# A minibinder against a DUF7684 family protein

The starting design is a 91-residue minibinder that lays three β-strands and their adjoining loops against its target, a DUF7684 family protein from Gammaproteobacteria.

Target sequence: MRNQKVVLVTQSNYSADSDELLLKILEDGARLICITGVDCSTWEEVIDELVVGDGSQVLDVITTSHPNESELEVVEFARCCSFVASSSVNIVRI

Starting binder sequence: DSEQKAEKIAEKIEEILIENGVKNFRVKYQLYPNGNFEIIIIMRPPGKNPVILAFLIGTEEPDEIVEAIEKETGQPDLSEIRDAIKEVLSQ

Predicted complex (target, then binder):
Amino acid sequence: MRNQKVVLVTQSNYSADSDELLLKILEDGARLICITGVDCSTWEEVIDELVVGDGSQVLDVITTSHPNESELEVVEFARCCSFVASSSVNIVRI
Amino acid sequence: DSEQKAEKIAEKIEEILIENGVKNFRVKYQLYPNGNFEIIIIMRPPGKNPVILAFLIGTEEPDEIVEAIEKETGQPDLSEIRDAIKEVLSQ
Repeated sequence: MRNQKVVLVTQSNYSADSDELLLKILEDGARLICITGVDCSTWEEVIDELVVGDGSQVLDVITTSHPNESELEVVEFARCCSFVASSSVNIVRI
Repeated sequence: DSEQKAEKIAEKIEEILIENGVKNFRVKYQLYPNGNFEIIIIMRPPGKNPVILAFLIGTEEPDEIVEAIEKETGQPDLSEIRDAIKEVLSQ
């Protein structure tokens, strides 16, 4: 089953080398991506740009950034968020 | 342009929610290349599950937008948000 709720734990500043993995997360059906860790607002901006792409097929994905929260707090945010009915959370470290 | 409108609506919503005592929220917007935009409200109400509201501005009725925000924030009257949306869209 593909995971519609993703917590992206960022361990370094955004780099374009990561775009392949970000696109894979979107292709796998993510609907909510909650980002915490290093440079998380930049990662949020980049993912928002990927969601729109060239505008021909905009994905139904919402991103949030959590710069001052622990990984556990962000996982609980994602698990409990009613925007996506599933309670299953996929944690991705990047 | 549509970015200026999205930014202004997002700022007005934030101001009105703050003035009404709403806490633990963030307002953001998402632009689309066709000129449409969404306003996204991310809320962490105390003692409740987090809520995300997303509205495609220009297609959803301002009264319905306000009603949804009133429901999720527990605020009895956020009609200033309706007025702000209508004012920005009329410019």

On the binder's first strand, Arg26 and Lys28 meet an acidic target helix bearing Glu44 and Asp48, while Gln30, Tyr32 and the loop residue Pro33 gather around the target's Val52. The binder's Ile40, Ile42 and Ile52 cover the target strand carrying Ile62 and Thr64. A binder loop containing Arg44, Asn49 and Pro50 lies against the target's Phe77 and Cys80.

Every structure and effect reported here is computed rather than measured. Each candidate makes one change to the parent sequence, the best binder up to that point.

## Arginine 44 to glutamate

The binder's Arg44 forms a salt bridge with the target's Glu69, hydrogen-bonds to its Glu73 backbone and rests on its Phe77. The glutamate variant is predicted to be a weaker binder than the parent sequence and is set aside. Contact with Phe77 survives, but a negative charge now sits near Glu69, which may be the cost in this setting.

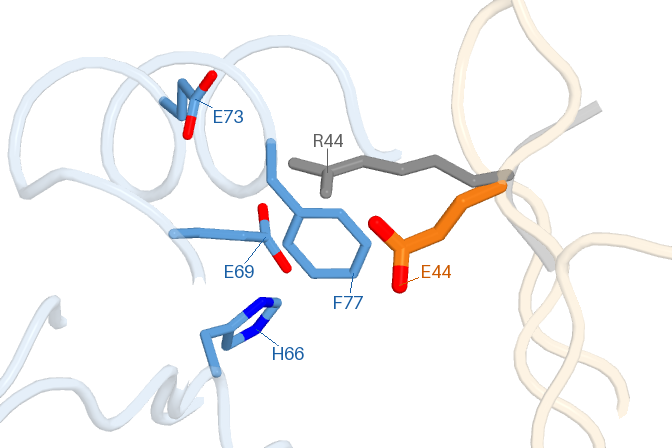
Arginine 44 (gray) to glutamate (orange), with the target's His66, Glu69, Glu73 and Phe77 in blue. These views use one predicted model apiece and draw its polar contacts as dashes; the discussion ignores those that don't recur across predictions.

## Arginine 44 to methionine

The same loop arginine, partner of the target's Glu69, gives way to a long, uncharged side chain. Under this change, predicted binding is far worse, and the arginine stays. Methionine keeps only the contact with the target's Phe77, suggesting that nonpolar packing alone is insufficient here.

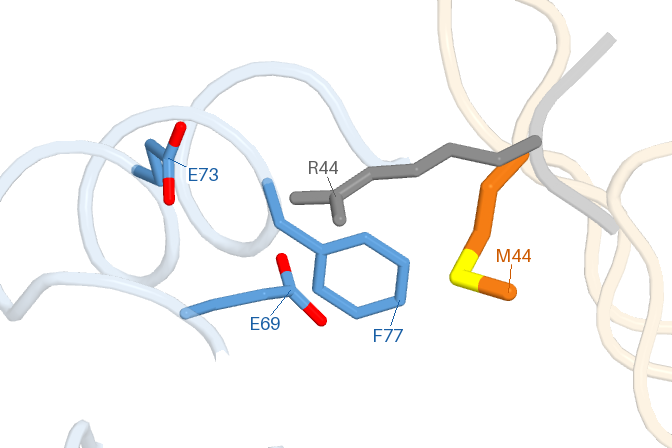
Arginine 44 to methionine, beside the target's Glu69, Glu73 and Phe77.

## Isoleucine 42 to tyrosine

Ile42, on the binder's second strand, sits against the target's Thr64 and Phe77. With tyrosine, the candidate is expected to rank far below the parent sequence and is dropped. The ring keeps these contacts and adds a hydrogen bond to the target's Ser65 backbone, so the contacts do not explain the loss. Its bulk may fit poorly.

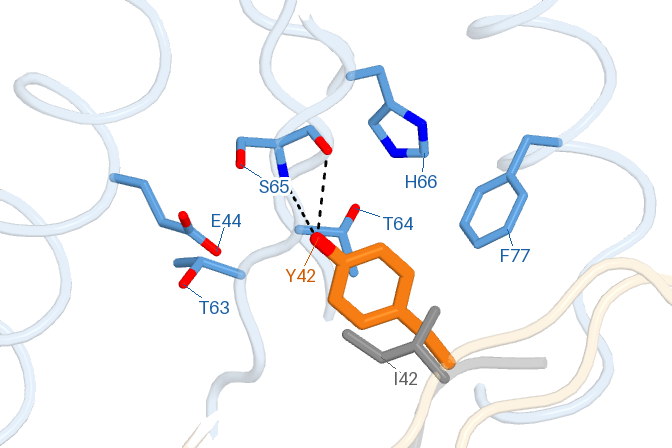
Isoleucine 42 to tyrosine, near the target's Thr64, Ser65 and Phe77.

## Isoleucine 42 to asparagine

A small amide replaces the isoleucine facing the target's Thr64 and Phe77. One would expect this variant to bind far more weakly than the parent sequence, which stands. No reliable bound arrangement emerges. Taken with the tyrosine result, this suggests a site suited to a medium-sized hydrocarbon.

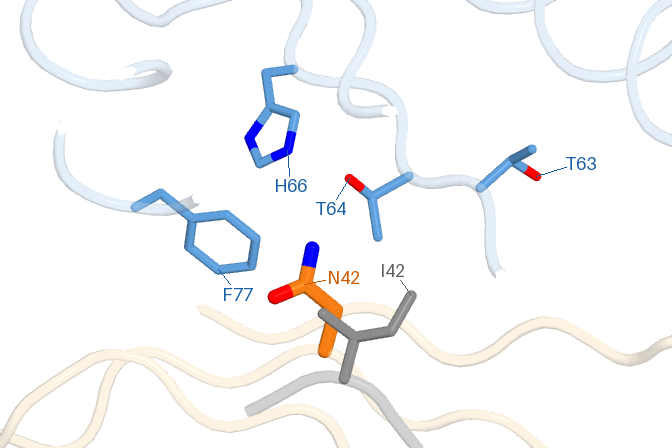
Isoleucine 42 to asparagine, with the target's Thr63, Thr64, His66 and Phe77.

## Isoleucine 40 to leucine

Ile40, also on the binder's second strand, touches the target's Ile62. The model suggests that leucine leaves affinity far lower than before, so isoleucine remains. Leucine still meets Ile62, and the contacts offer no explanation. Isoleucine's β-branched shape, which favors strands, may be what matters.

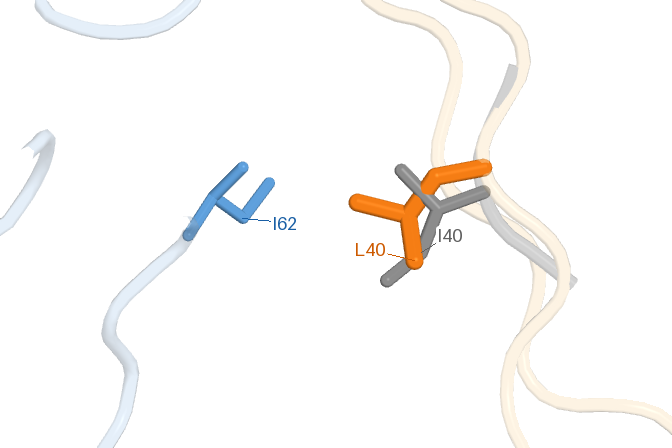
Isoleucine 40 to leucine, opposite the target's Ile62.

## Valine 51 to aspartate

Val51, on the binder's third strand, has no lasting contact with the target. With aspartate there, the binder is predicted to hold the target more tightly, and this candidate becomes the parent sequence. Asp51 lies against the target's Ser82 and hydrogen-bonds to its Phe83 backbone, while the binder's Arg26 loses its bond to the target's Ser65. A carboxylate is a good acceptor for a backbone NH and probably secures this edge of the interface.

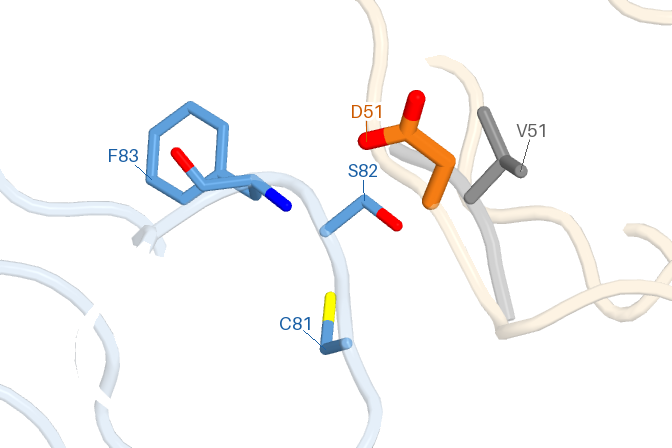
Valine 51 to aspartate, alongside the target's Cys81, Ser82 and Phe83.

## Tyrosine 32 to isoleucine

Tyr32 ends the binder's first strand and covers the target's Val52 and Val58. The isoleucine variant is modelled as a far weaker binder than the parent sequence and is discarded. It only grazes Val58, and its neighbors rearrange. The binder's Gln30 and Pro33 leave the target's Val52, and Pro33 also leaves its Gly55. New contacts from the binder's Arg26, Gln30 and Leu31 apparently do not compensate. The broad ring may seat this whole end of the strand.

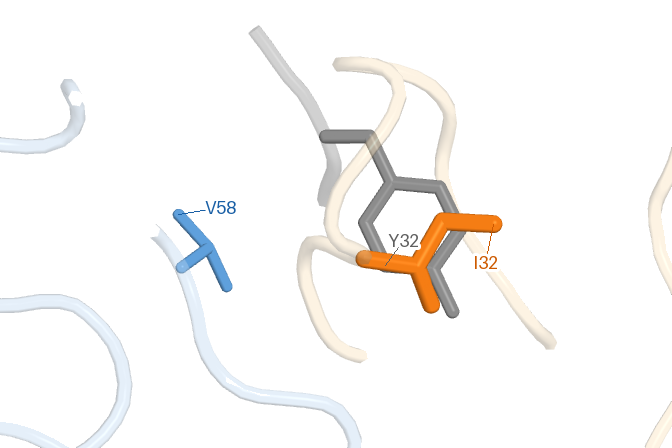
Tyrosine 32 to isoleucine near the target's Val58, with the parent binder overlaid on the new pose.

## Proline 50 to phenylalanine

The binder's loop residue Pro50 nestles among the target's Phe77, Cys80 and Cys81, with a backbone hydrogen bond to its Ser82. Under the change to phenylalanine, computed binding is far worse, and proline is retained. Local packing persists and backbone bonding increases, but the binder's Ile42 leaves the target's Thr64, and Arg44 cedes the target's Glu69 and Phe77 to the binder's Arg26. The larger ring seems to displace the surrounding interface.

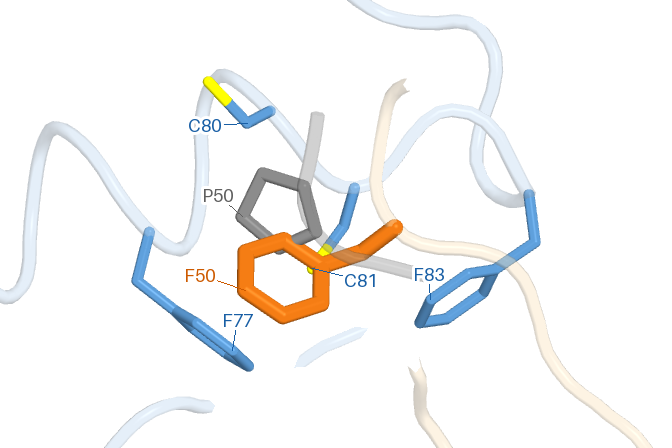
Proline 50 to phenylalanine, among the target's Phe77, Cys80, Cys81 and Phe83.

## Arginine 44 to glutamate

In the parent sequence, which now carries Asp51, Arg44 pairs with the target's Glu69 and leans on its Phe77. With glutamate, the candidate is predicted to rank above the parent sequence, and the change is carried forward. The binder's new Glu44 touches Phe77 and lies near the like-charged Glu69, just as it did before, so its contacts do not explain the gain. Only position 51 distinguishes the two glutamate candidates, showing that a change's effect can reverse with its background.

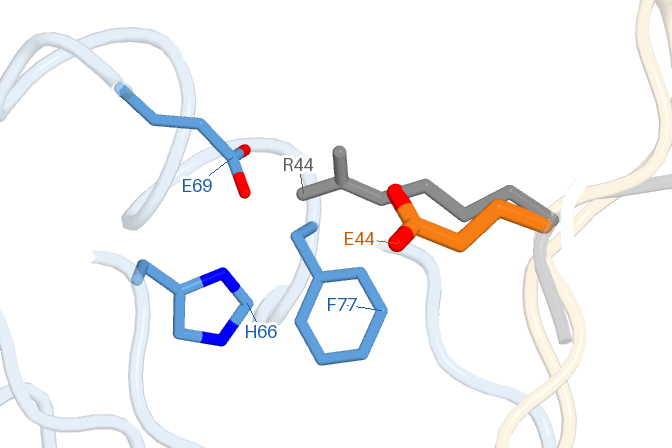
Arginine 44 to glutamate, with the target's His66, Glu69 and Phe77.

## Isoleucine 57 to tyrosine

Ile57 lies on the binder's third strand without consistently touching the target. One would expect the tyrosine variant to bind more weakly than the parent sequence, and it is not kept. Tyrosine finds no steady partner on the target either, so the cost may arise within the binder's fold.

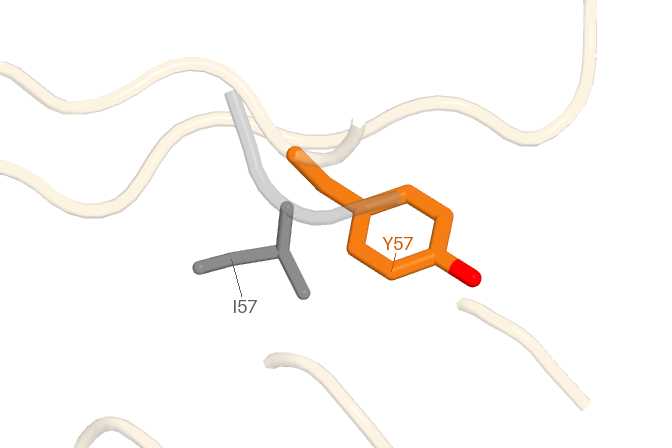
Isoleucine 57 to tyrosine, with no target residue near enough to show.

## Proline 50 to valine

A small branched residue replaces the proline lodged against the target's Phe77, Cys80 and Cys81. The model suggests that this leaves affinity far lower, so proline stays. Valine keeps those neighbors, and the binder's Asn49 and Asp51 gain contacts with the target's Ser82, but Ile42 parts from the target's Thr64 and Phe77. Since both replacements disturb the binder's Ile42, proline's constrained backbone probably positions the loop and the adjoining strand.

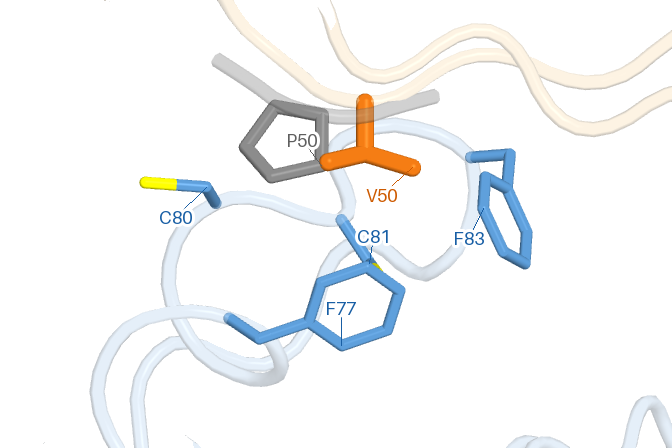
Proline 50 to valine, against the target's Phe77, Cys80, Cys81 and Phe83.

## Lysine 28 to valine

Lys28, on the binder's first strand, forms salt bridges with the target's Glu44 and Asp48 and hydrogen-bonds to the side chain and backbone of its Thr63. The valine variant is predicted to be a far weaker binder and is rejected. It cannot be placed on the target with confidence, plausibly because valine has neither the reach nor the charge for this polar cluster.

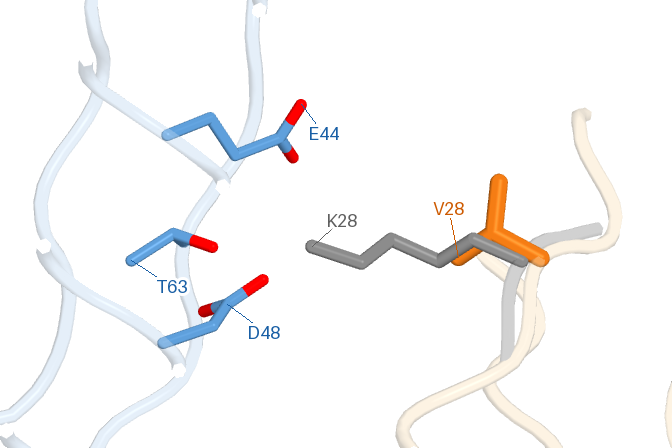
Lysine 28 to valine, overlaid on the parent's pose, with the target's Glu44, Asp48 and Thr63.

## Lysine 28 to methionine

Methionine approximates the shape of the lysine that reaches the target's Glu44, Asp48 and Thr63. Under this change, modelled binding is far worse, and lysine remains. Again the bound arrangement is uncertain. Length alone does not suffice, which points to the ammonium group as the important feature.

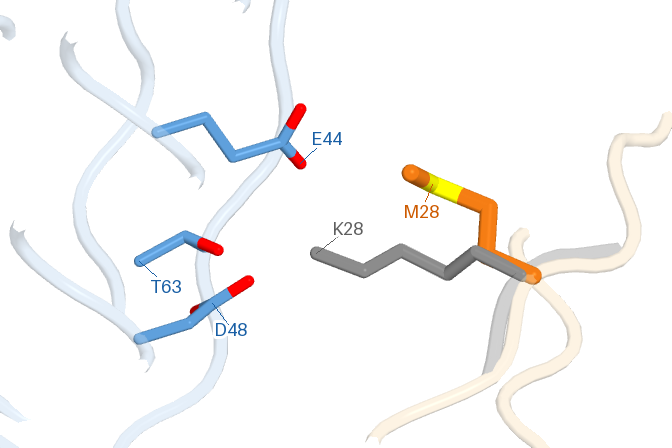
Lysine 28 to methionine, superimposed on the parent's pose beside the target's Glu44, Asp48 and Thr63.

## Glutamine 30 to arginine

Gln30, on the binder's first strand, rests against the target's Asp48 and Val52. With arginine, the candidate is expected to rank above the parent sequence, and it takes over that role. Arg30 preserves the packing while adding a salt bridge to Asp48 and a hydrogen bond to the target's Val61 backbone. Its long stem and positive tip appear well matched to a site where an acid adjoins a nonpolar patch.

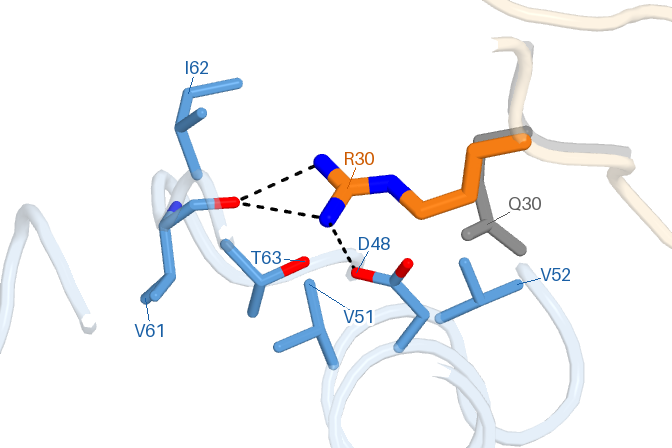
Glutamine 30 to arginine, near the target's Asp48, Val52 and Val61.

## Asparagine 49 to methionine

The binder's loop residue Asn49 touches the target's Cys80. One would expect the methionine variant to bind more weakly, so the parent sequence stands. Methionine still meets Cys80, and the binder's Asp51 gains a hydrogen bond to the target's Ser82, leaving the decline unexplained by contacts. Asparagine may better suit the loop's conformation.

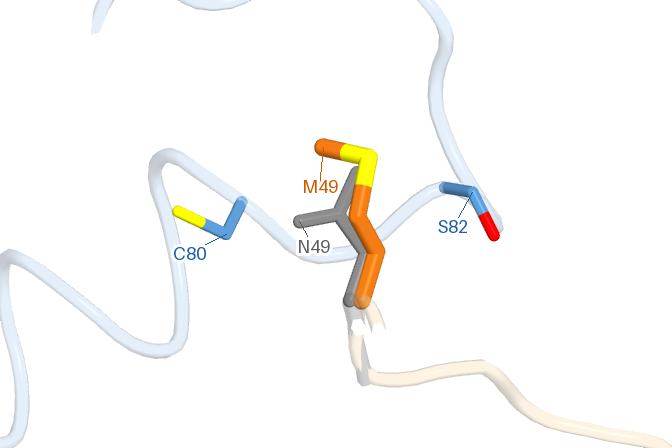
Asparagine 49 to methionine, beside the target's Cys80 and Ser82.

## Arginine 30 to tyrosine

The binder's Arg30 engages the target's Asp48, Val52 and Val61 backbone. The model suggests that tyrosine leaves affinity far lower than before, and arginine is kept. No dependable complex is obtained. A rigid, neutral ring cannot form the salt bridge and may not fit where flexible glutamine and arginine do.

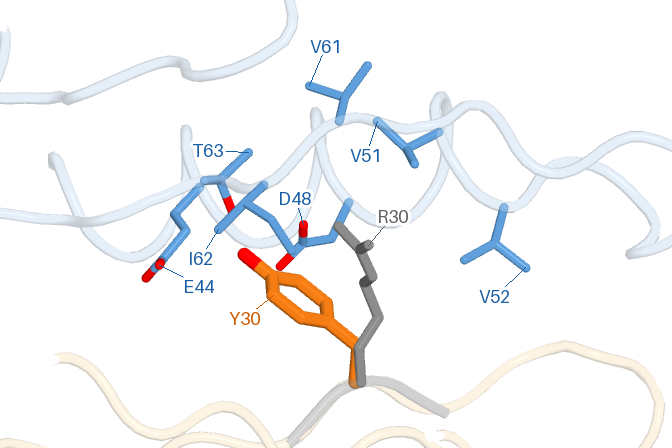
Arginine 30 to tyrosine, overlaid on the parent's pose, near the target's Asp48, Val52 and Val61.

## Isoleucine 39 to phenylalanine

Ile39, on the binder's second strand, makes no sustained contact with the target. With phenylalanine there, the binder is predicted to hold the target far more loosely, and the change is dropped. The ring makes no such contact either. It may instead crowd the binder's interior and distort the strand presenting Ile40 and Ile42.

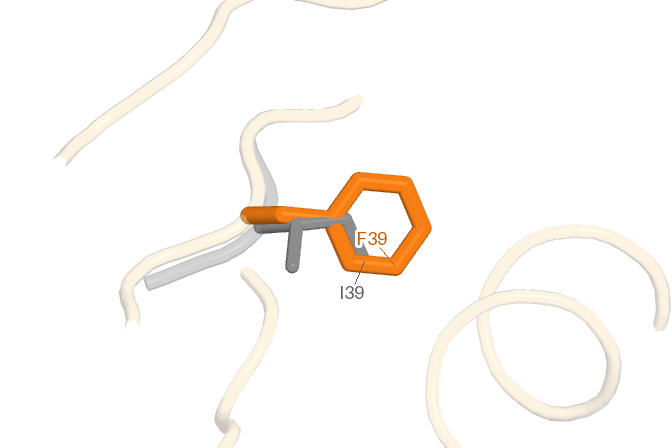
Isoleucine 39 to phenylalanine, with no target residue close enough to draw.

## Glutamate 44 to valine

The binder's Glu44 lies on the target's Phe77, close to its negatively charged Glu69. The valine variant is computed to be a far weaker binder than the parent sequence, so glutamate stays. Valine removes the like-charge pairing but only brushes Phe77, while the binder's Arg26 gains a salt bridge to the target's own Glu44. Lost packing may contribute, though methionine earlier kept that contact and also fared badly, so polarity probably matters too.

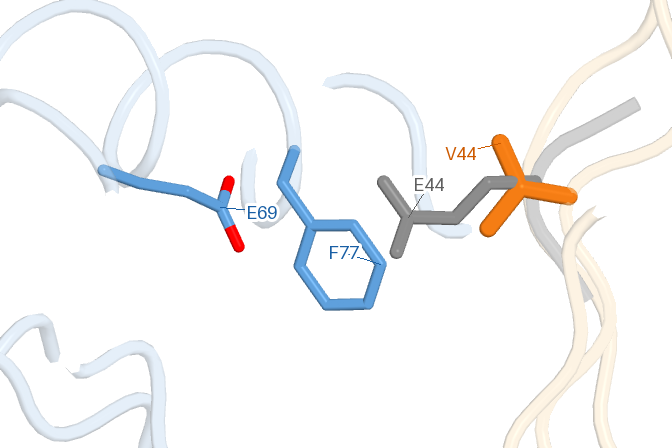
Glutamate 44 to valine in the binder, with the target's Glu69 and Phe77.

## Leucine 31 to alanine

Leu31, on the binder's first strand, makes only glancing contact with the target's Val52. Under the change to alanine, predicted binding is far worse, and leucine is retained. The glancing contact persists, but the binder's Ile42 leaves the target's Thr64 and Phe77, and Pro50 loses its backbone bond to the target's Ser82. These distant losses suggest that leucine supports the shape of the binder's sheet.

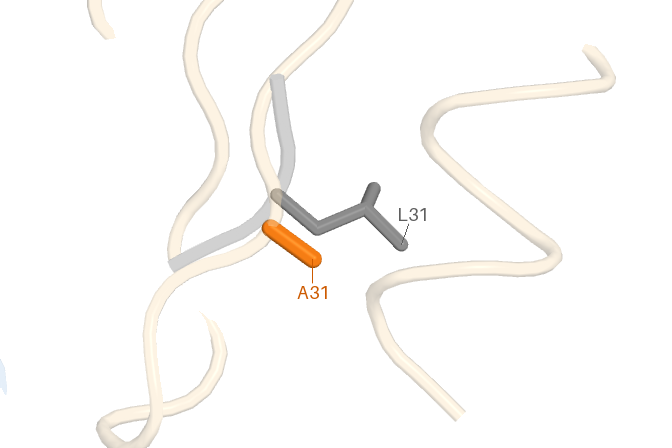
Leucine 31 to alanine, with no target residue within drawing range.

## The resulting design

The best design carries valine 51 to aspartate, arginine 44 to glutamate and glutamine 30 to arginine. It is predicted to bind far better than the starting design, and its interface is modelled with confidence.

Final binder sequence: DSEQKAEKIAEKIEEILIENGVKNFRVKYRLYPNGNFEIIIIMEPPGKNPDILAFLIGTEEPDEIVEAIEKETGQPDLSEIRDAIKEVLSQ

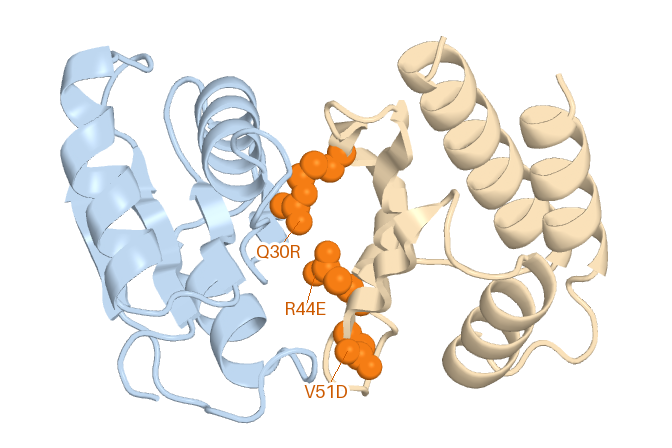
The whole final complex, with the target pale blue, the binder pale orange and the side chains that differ from the start as orange spheres.

## What the target asks of a binder

The predictions favor long, positive side chains facing the target's acidic helix, with the binder's Lys28 and Arg30 also hydrogen-bonding to the neighboring target strand. Beside them, they favor a broad ring at binder position 32, over the target's Val52 and Val58, and isoleucines at 40 and 42, against its Ile62, Thr64 and Phe77. The binder's Ile52 shares this nonpolar surface but is untested.

Around the loop, the predictions favor asparagine at binder position 49, proline at 50 and aspartate at 51, which accepts a hydrogen bond from the target's Phe83 backbone. Binder position 44 does better charged than nonpolar, with glutamate preferred over arginine only once Asp51 is present.

The predictions disfavor removing the charge at binder position 28, placing aromatic rings at 30, 42 or 50, and resizing Leu31, Ile39 or Ile57, which scarcely meet the target but may support the fold. An added hydrogen bond does not ensure better predicted binding, especially when the surrounding packing is disturbed.